The target was a carrier domain-containing protein from Pseudomonadota.

Target sequence: MDYLYEARKILSGCLFVPIEKIGADDAINAAQEVDSLNFALIVVEMENFLKAEVDPVDLLEMRTVRDLARILERGPQ

Starting nanobody, numbered sequentially along the chain: EVQLVESGGGLVQPGGSLRLSCAASGFTFSIIVMGWFRQAPGQEREFVALIEWNGGRGDYSDSARGRFTISRDNAKNTVYLQMNSLKPEDTGVYFCAAFASFAGFPLLSRTYWGQGTQVTVSS

All structures and binding effects below were predicted by computation, and experiments might show otherwise.

Trial 1 made the replacement p.Glu52His in the binder's CDR2, and predicted binding was greatly reduced. Glu52 had rested against target Leu37, whereas the variant could not be placed reliably on the target. A bulkier ring without the negative charge may have suited this spot poorly.

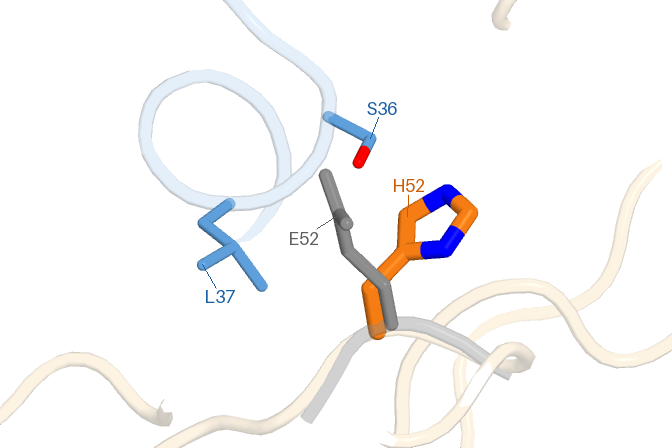
Binder p.Glu52His near target Ser36 and Leu37, with the old side chain in gray, the new one in orange and target residues in blue. Only one of the repeated predictions is pictured each time, with dashes for its possible hydrogen bonds; the text follows the consensus of the predictions, so the two can differ.

In trial 2, p.Phe99Met in CDR3 ranked worse than the baseline, which was still the starting design. The phenyl ring had covered Ala40 and Val44 on a target helix. Methionine is also hydrophobic but gave no dependable binding mode, suggesting that the ring's shape mattered.

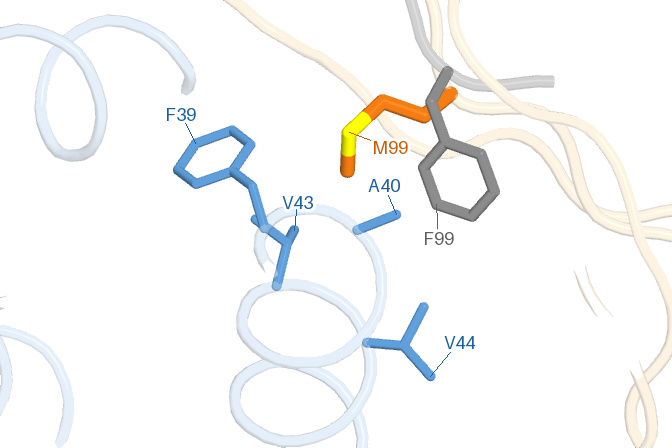
Binder p.Phe99Met with target Phe39, Ala40, Val43 and Val44.

Trial 3 combined p.Leu50Phe in CDR2 with p.Phe99Ile and was strongly disfavored by the calculation. Leu50 had contacted target Leu37 and Leu41, beside the patch under binder Phe99. The new complex was uncertain, and possible crowding at position 50 could not be separated from loss of the ring at 99.

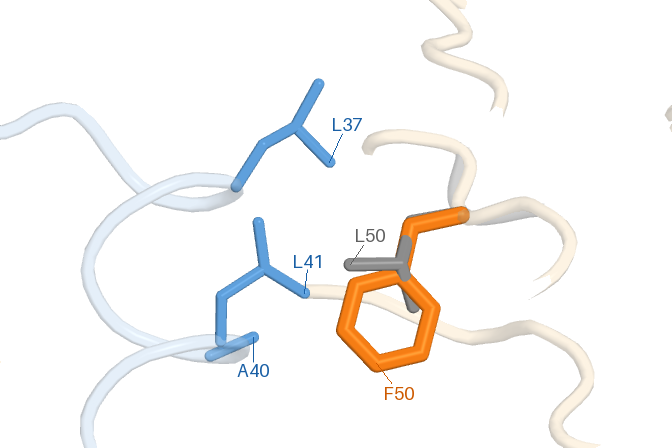
Binder p.Leu50Phe with target Leu37, Ala40 and Leu41.

The replacement in trial 4, p.Phe99Arg, was predicted to be highly deleterious. No trustworthy arrangement emerged, but putting a charge against the nonpolar target residues Ala40 and Val44 would plausibly be costly.

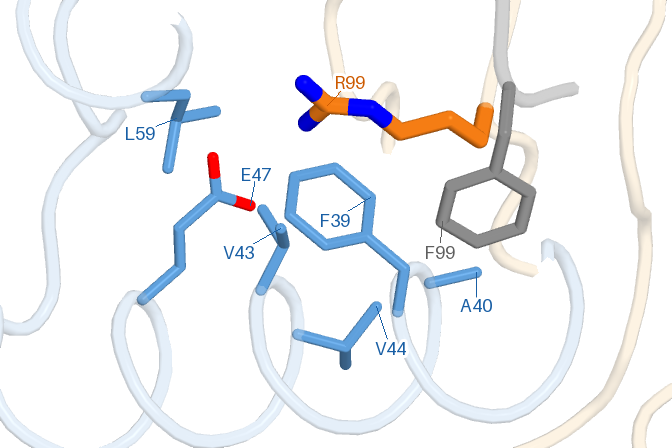
Binder p.Phe99Arg with target residues including Ala40, Val44 and Glu47.

With p.Ser109Glu in CDR3, trial 5 was predicted to bind more weakly. Serine had lain against target Pro56. The glutamate variant's placement was unsettled, though a carboxylate was probably a poor match for this hydrophobic neighborhood.

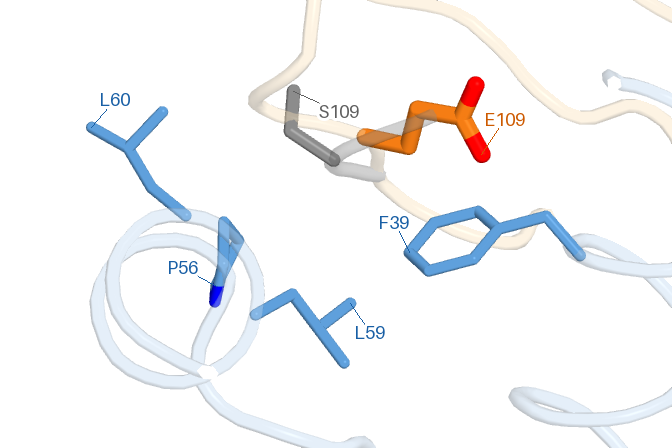
Binder p.Ser109Glu with target Phe39, Pro56, Leu59 and Leu60.

Trial 6 paired p.Val33Ser in CDR1 with p.Arg110Lys in CDR3 and ranked far worse. Val33 had touched target Ser36 and Leu37, while Arg110 had formed a salt bridge with target Glu53. Serine offers less nonpolar surface, and lysine keeps the charge but changes its geometry. Without a reliable structure or single replacements, neither could be blamed alone.

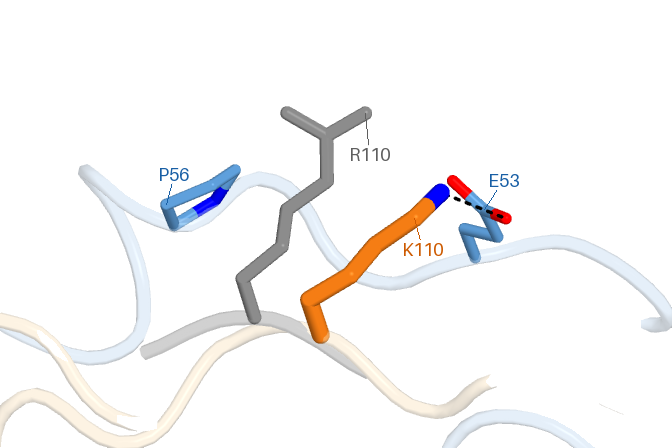
Binder p.Arg110Lys with target Glu53 and Pro56.

In trial 7, p.Phe99Val was strongly disfavored by the calculation, and the binding mode was again unresolved. Valine was probably too short to cover target Ala40 and Val44 as the ring had. Together, the variants at position 99 pointed to a preference for a broad aromatic face.

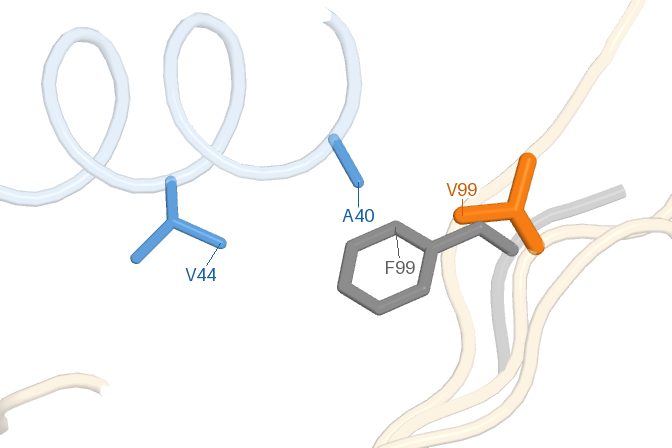
Binder p.Phe99Val, laid onto the earlier design's pose, with target Ala40 and Val44.

Trial 8 introduced p.Leu107Phe and p.Ser109Val in CDR3, and predicted binding was improved. Leu107 had lacked a consistent partner, and Ser109 had met target Pro56; both new side chains settled against target Phe39. Binder Leu108 shifted from target Phe39 and Ala40 to Pro56, and binder Phe105 lost its contact with target Leu60. Better hydrophobic coverage of Phe39 was a plausible cause, although neither replacement was tested alone. Both were carried into the new baseline.

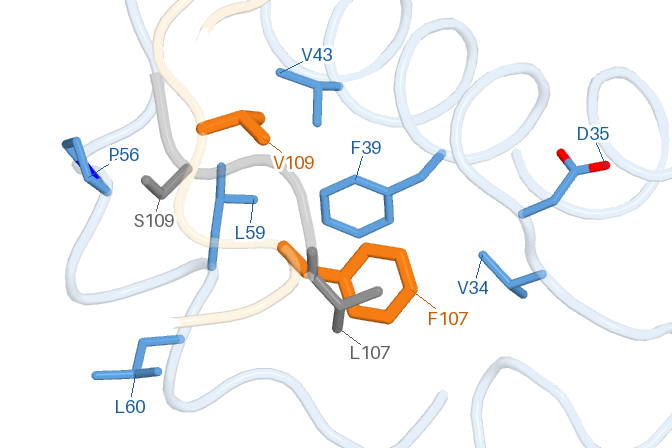
Binder p.Leu107Phe and p.Ser109Val with target residues including Phe39 and Pro56.

In trial 9, p.Val109Leu with p.Thr111Ala in CDR3 was predicted to be roughly neutral. Leucine reached target Ser36 and Ala40 as well as Phe39, but alanine gave up threonine's hydrogen bond to target Glu47 and only grazed that residue. Binder Glu52 also came near the like-charged target Asp35. Gains and losses may have cancelled, and the baseline was kept.

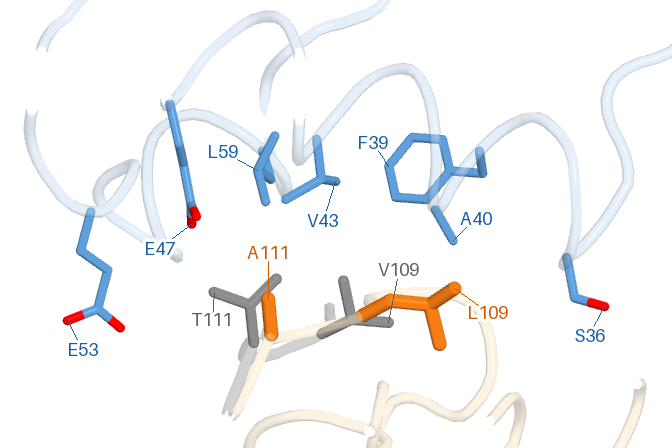
Binder p.Val109Leu and p.Thr111Ala with target residues including Ser36, Phe39, Ala40 and Glu47.

Trial 10, carrying p.Val33Leu and the CDR2 replacement p.Arg57Lys, was predicted to bind much more weakly. Leu33 retained valine's contacts with target Ser36 and Leu37. In the baseline, Arg57 had formed a salt bridge with target Asp35 and leaned on Leu37, but lysine held neither. Binder Glu52 also lost its hydrogen bond to target Ser36 and its contact with Leu37. Either the added bulk or the missing guanidinium group could have disturbed this cluster.

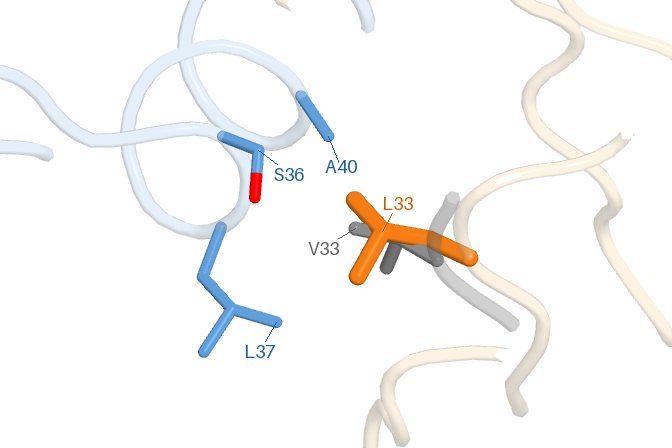
Binder p.Val33Leu with target Ser36, Leu37 and Ala40.

Two CDR2 replacements, p.Glu52Met and p.Gly58Phe, ranked far worse in trial 11. Methionine could not reproduce glutamate's hydrogen bond to target Ser36, and a phenyl ring may not have fitted where glycine had just brushed target Leu37. The modelled complex was too uncertain to confirm either explanation.

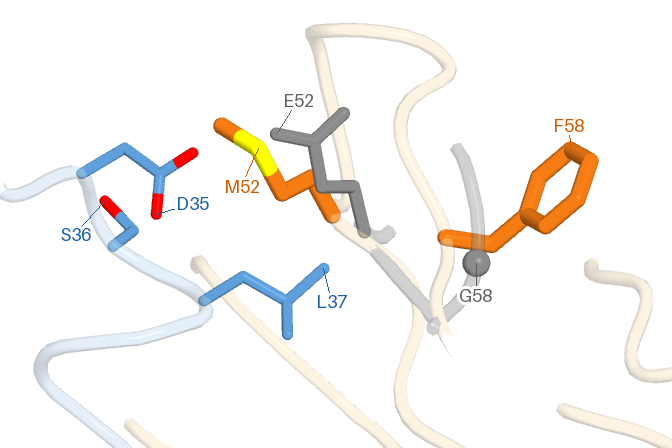
Binder p.Glu52Met and p.Gly58Phe with target Asp35, Ser36 and Leu37.

Trial 12 tested p.Thr111Arg, which was disfavored by the calculation. Arginine exchanged the hydrogen bond to target Glu47 for a salt bridge. However, binder Arg110 lost its own bridge to target Glu53, framework Phe37 left target Leu41, and binder Glu52 approached the acidic target Asp35. The new ion pair apparently did not repay the disruption elsewhere.

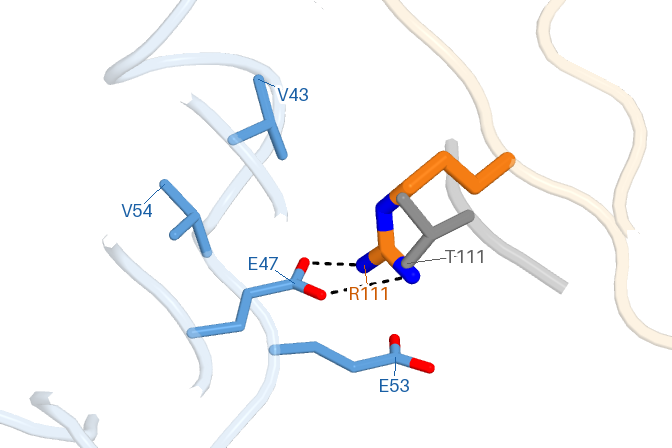
Binder p.Thr111Arg with target Val43, Glu47, Glu53 and Val54.

For p.Val33Gln with p.Glu52Val in trial 13, predicted binding was sharply reduced. Both original residues had engaged target Ser36 and Leu37, and the variant found no convincing fit. Making the nonpolar position polar and the hydrogen-bonding position nonpolar may have spoiled the match at either site.

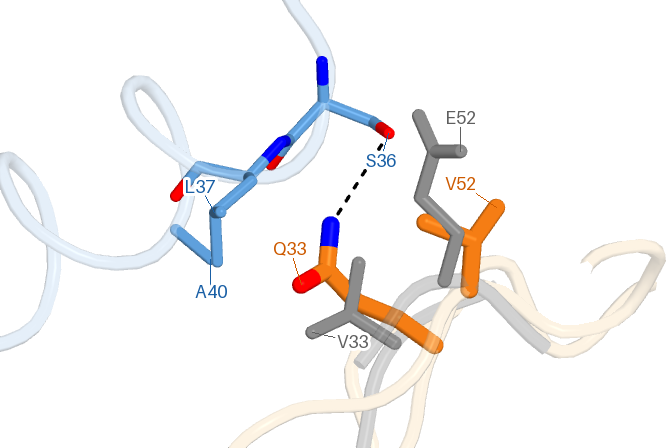
Binder p.Val33Gln and p.Glu52Val with target Ser36, Leu37 and Ala40.

In trial 14, p.Phe105Tyr in CDR3 ranked better and joined the baseline. Neither ring contacted the target consistently, although binder Phe107 gained a contact with target Asp35. The added hydroxyl may have influenced the loop's shape, but the contacts did not clearly explain the result.

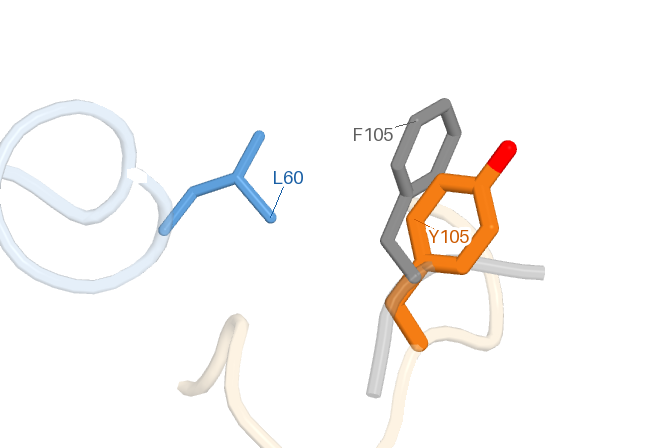
Binder p.Phe105Tyr with target Leu60.

Trial 15 made p.Arg57Met, predicted to be strongly deleterious. Methionine kept neither the salt bridge to target Asp35 nor the contact with Leu37. This single replacement isolated the importance of Arg57. Since lysine had also lost those contacts in trial 10, arginine's reach and shape probably mattered along with its charge.

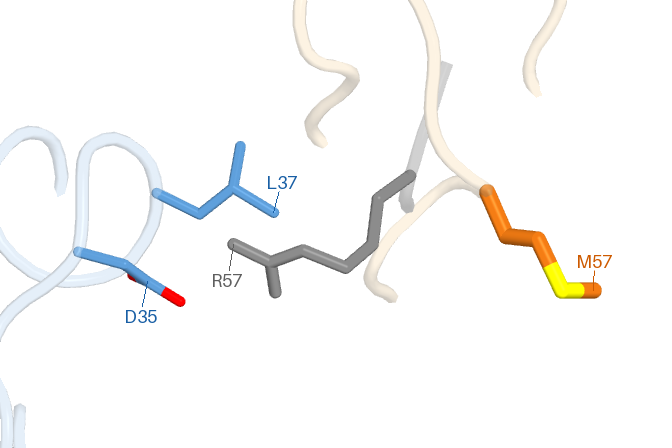
Binder p.Arg57Met with target Asp35 and Leu37.

Combining p.Arg57Leu and p.Thr111Arg, trial 16 ranked far below the baseline. It removed the side chains that had paired with target Asp35 and hydrogen-bonded to target Glu47, and no reliable complex resulted. This agreed with the single replacements at both positions, though each one's share was unknown.

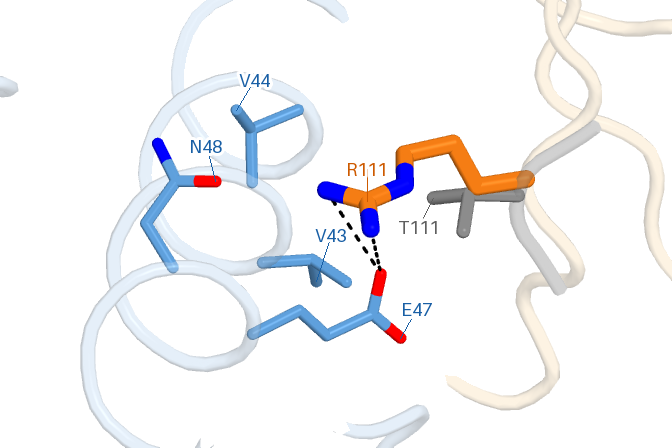
Binder p.Thr111Arg with target Val43, Val44, Glu47 and Asn48.

Trial 17 introduced p.Leu108Pro in CDR3, and the variant was predicted to bind more tightly. Leu108 had no lasting target contact in this baseline, whereas proline nestled against target Ser36, Phe39 and Ala40. Binder Val109 gained target Leu59, while binder Arg110 and Thr111 lost packing against target Glu53 and Glu47 but kept their polar bonds. Proline's constrained ring may have held the loop in a shape that suited the helix. The replacement was retained.

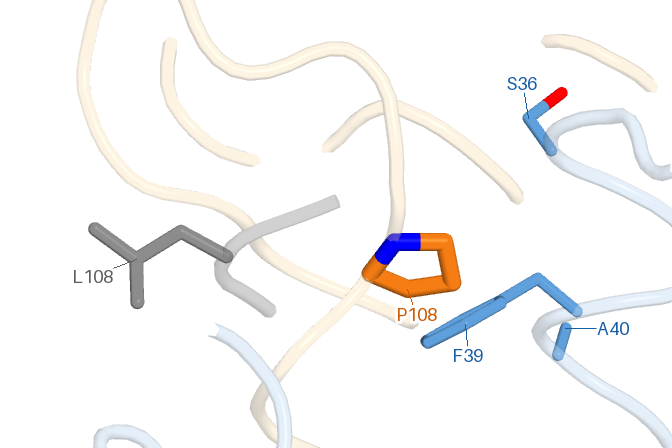
Binder p.Leu108Pro with target Ser36, Phe39 and Ala40, showing the old binder laid onto the new pose.

The best design overall thus carried p.Phe105Tyr, p.Leu107Phe, p.Leu108Pro and p.Ser109Val. It ranked far better than the start, and its interface was predicted with confidence.

Final sequence: EVQLVESGGGLVQPGGSLRLSCAASGFTFSIIVMGWFRQAPGQEREFVALIEWNGGRGDYSDSARGRFTISRDNAKNTVYLQMNSLKPEDTGVYFCAAFASFAGYPFPVRTYWGQGTQVTVSS

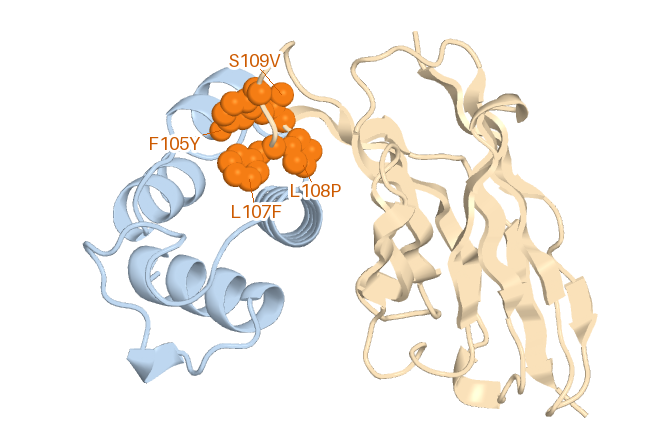
The final complex, with the target in pale blue, the binder in pale orange and side chains that differ from the start as orange spheres.

For this target, the predictions favored hydrophobic coverage of the helical surface. Binder Val33, Phe37, Phe47 and Leu50 covered target Leu37 and Leu41 between them, while Phe99 and Trp113 met target Val44. In CDR3, the preferred combination was aromatic Phe107 and compact Pro108 against target Phe39, with Phe102, Tyr105 and nonpolar Val109 over the target's Pro56, Leu59 and Leu60 patch. Polar pairs completed the interface: binder Arg57 with target Asp35, Glu44 with target Lys51, Arg110 with target Glu53, and Thr111 with target Glu47.

The calculations favored keeping binder Glu52, Arg57 and the ring of Phe99 in particular. They argued against aliphatic or positively charged side chains at 99, glutamate at 109, and arginine at 111, where a new salt bridge came with the loss of existing contacts.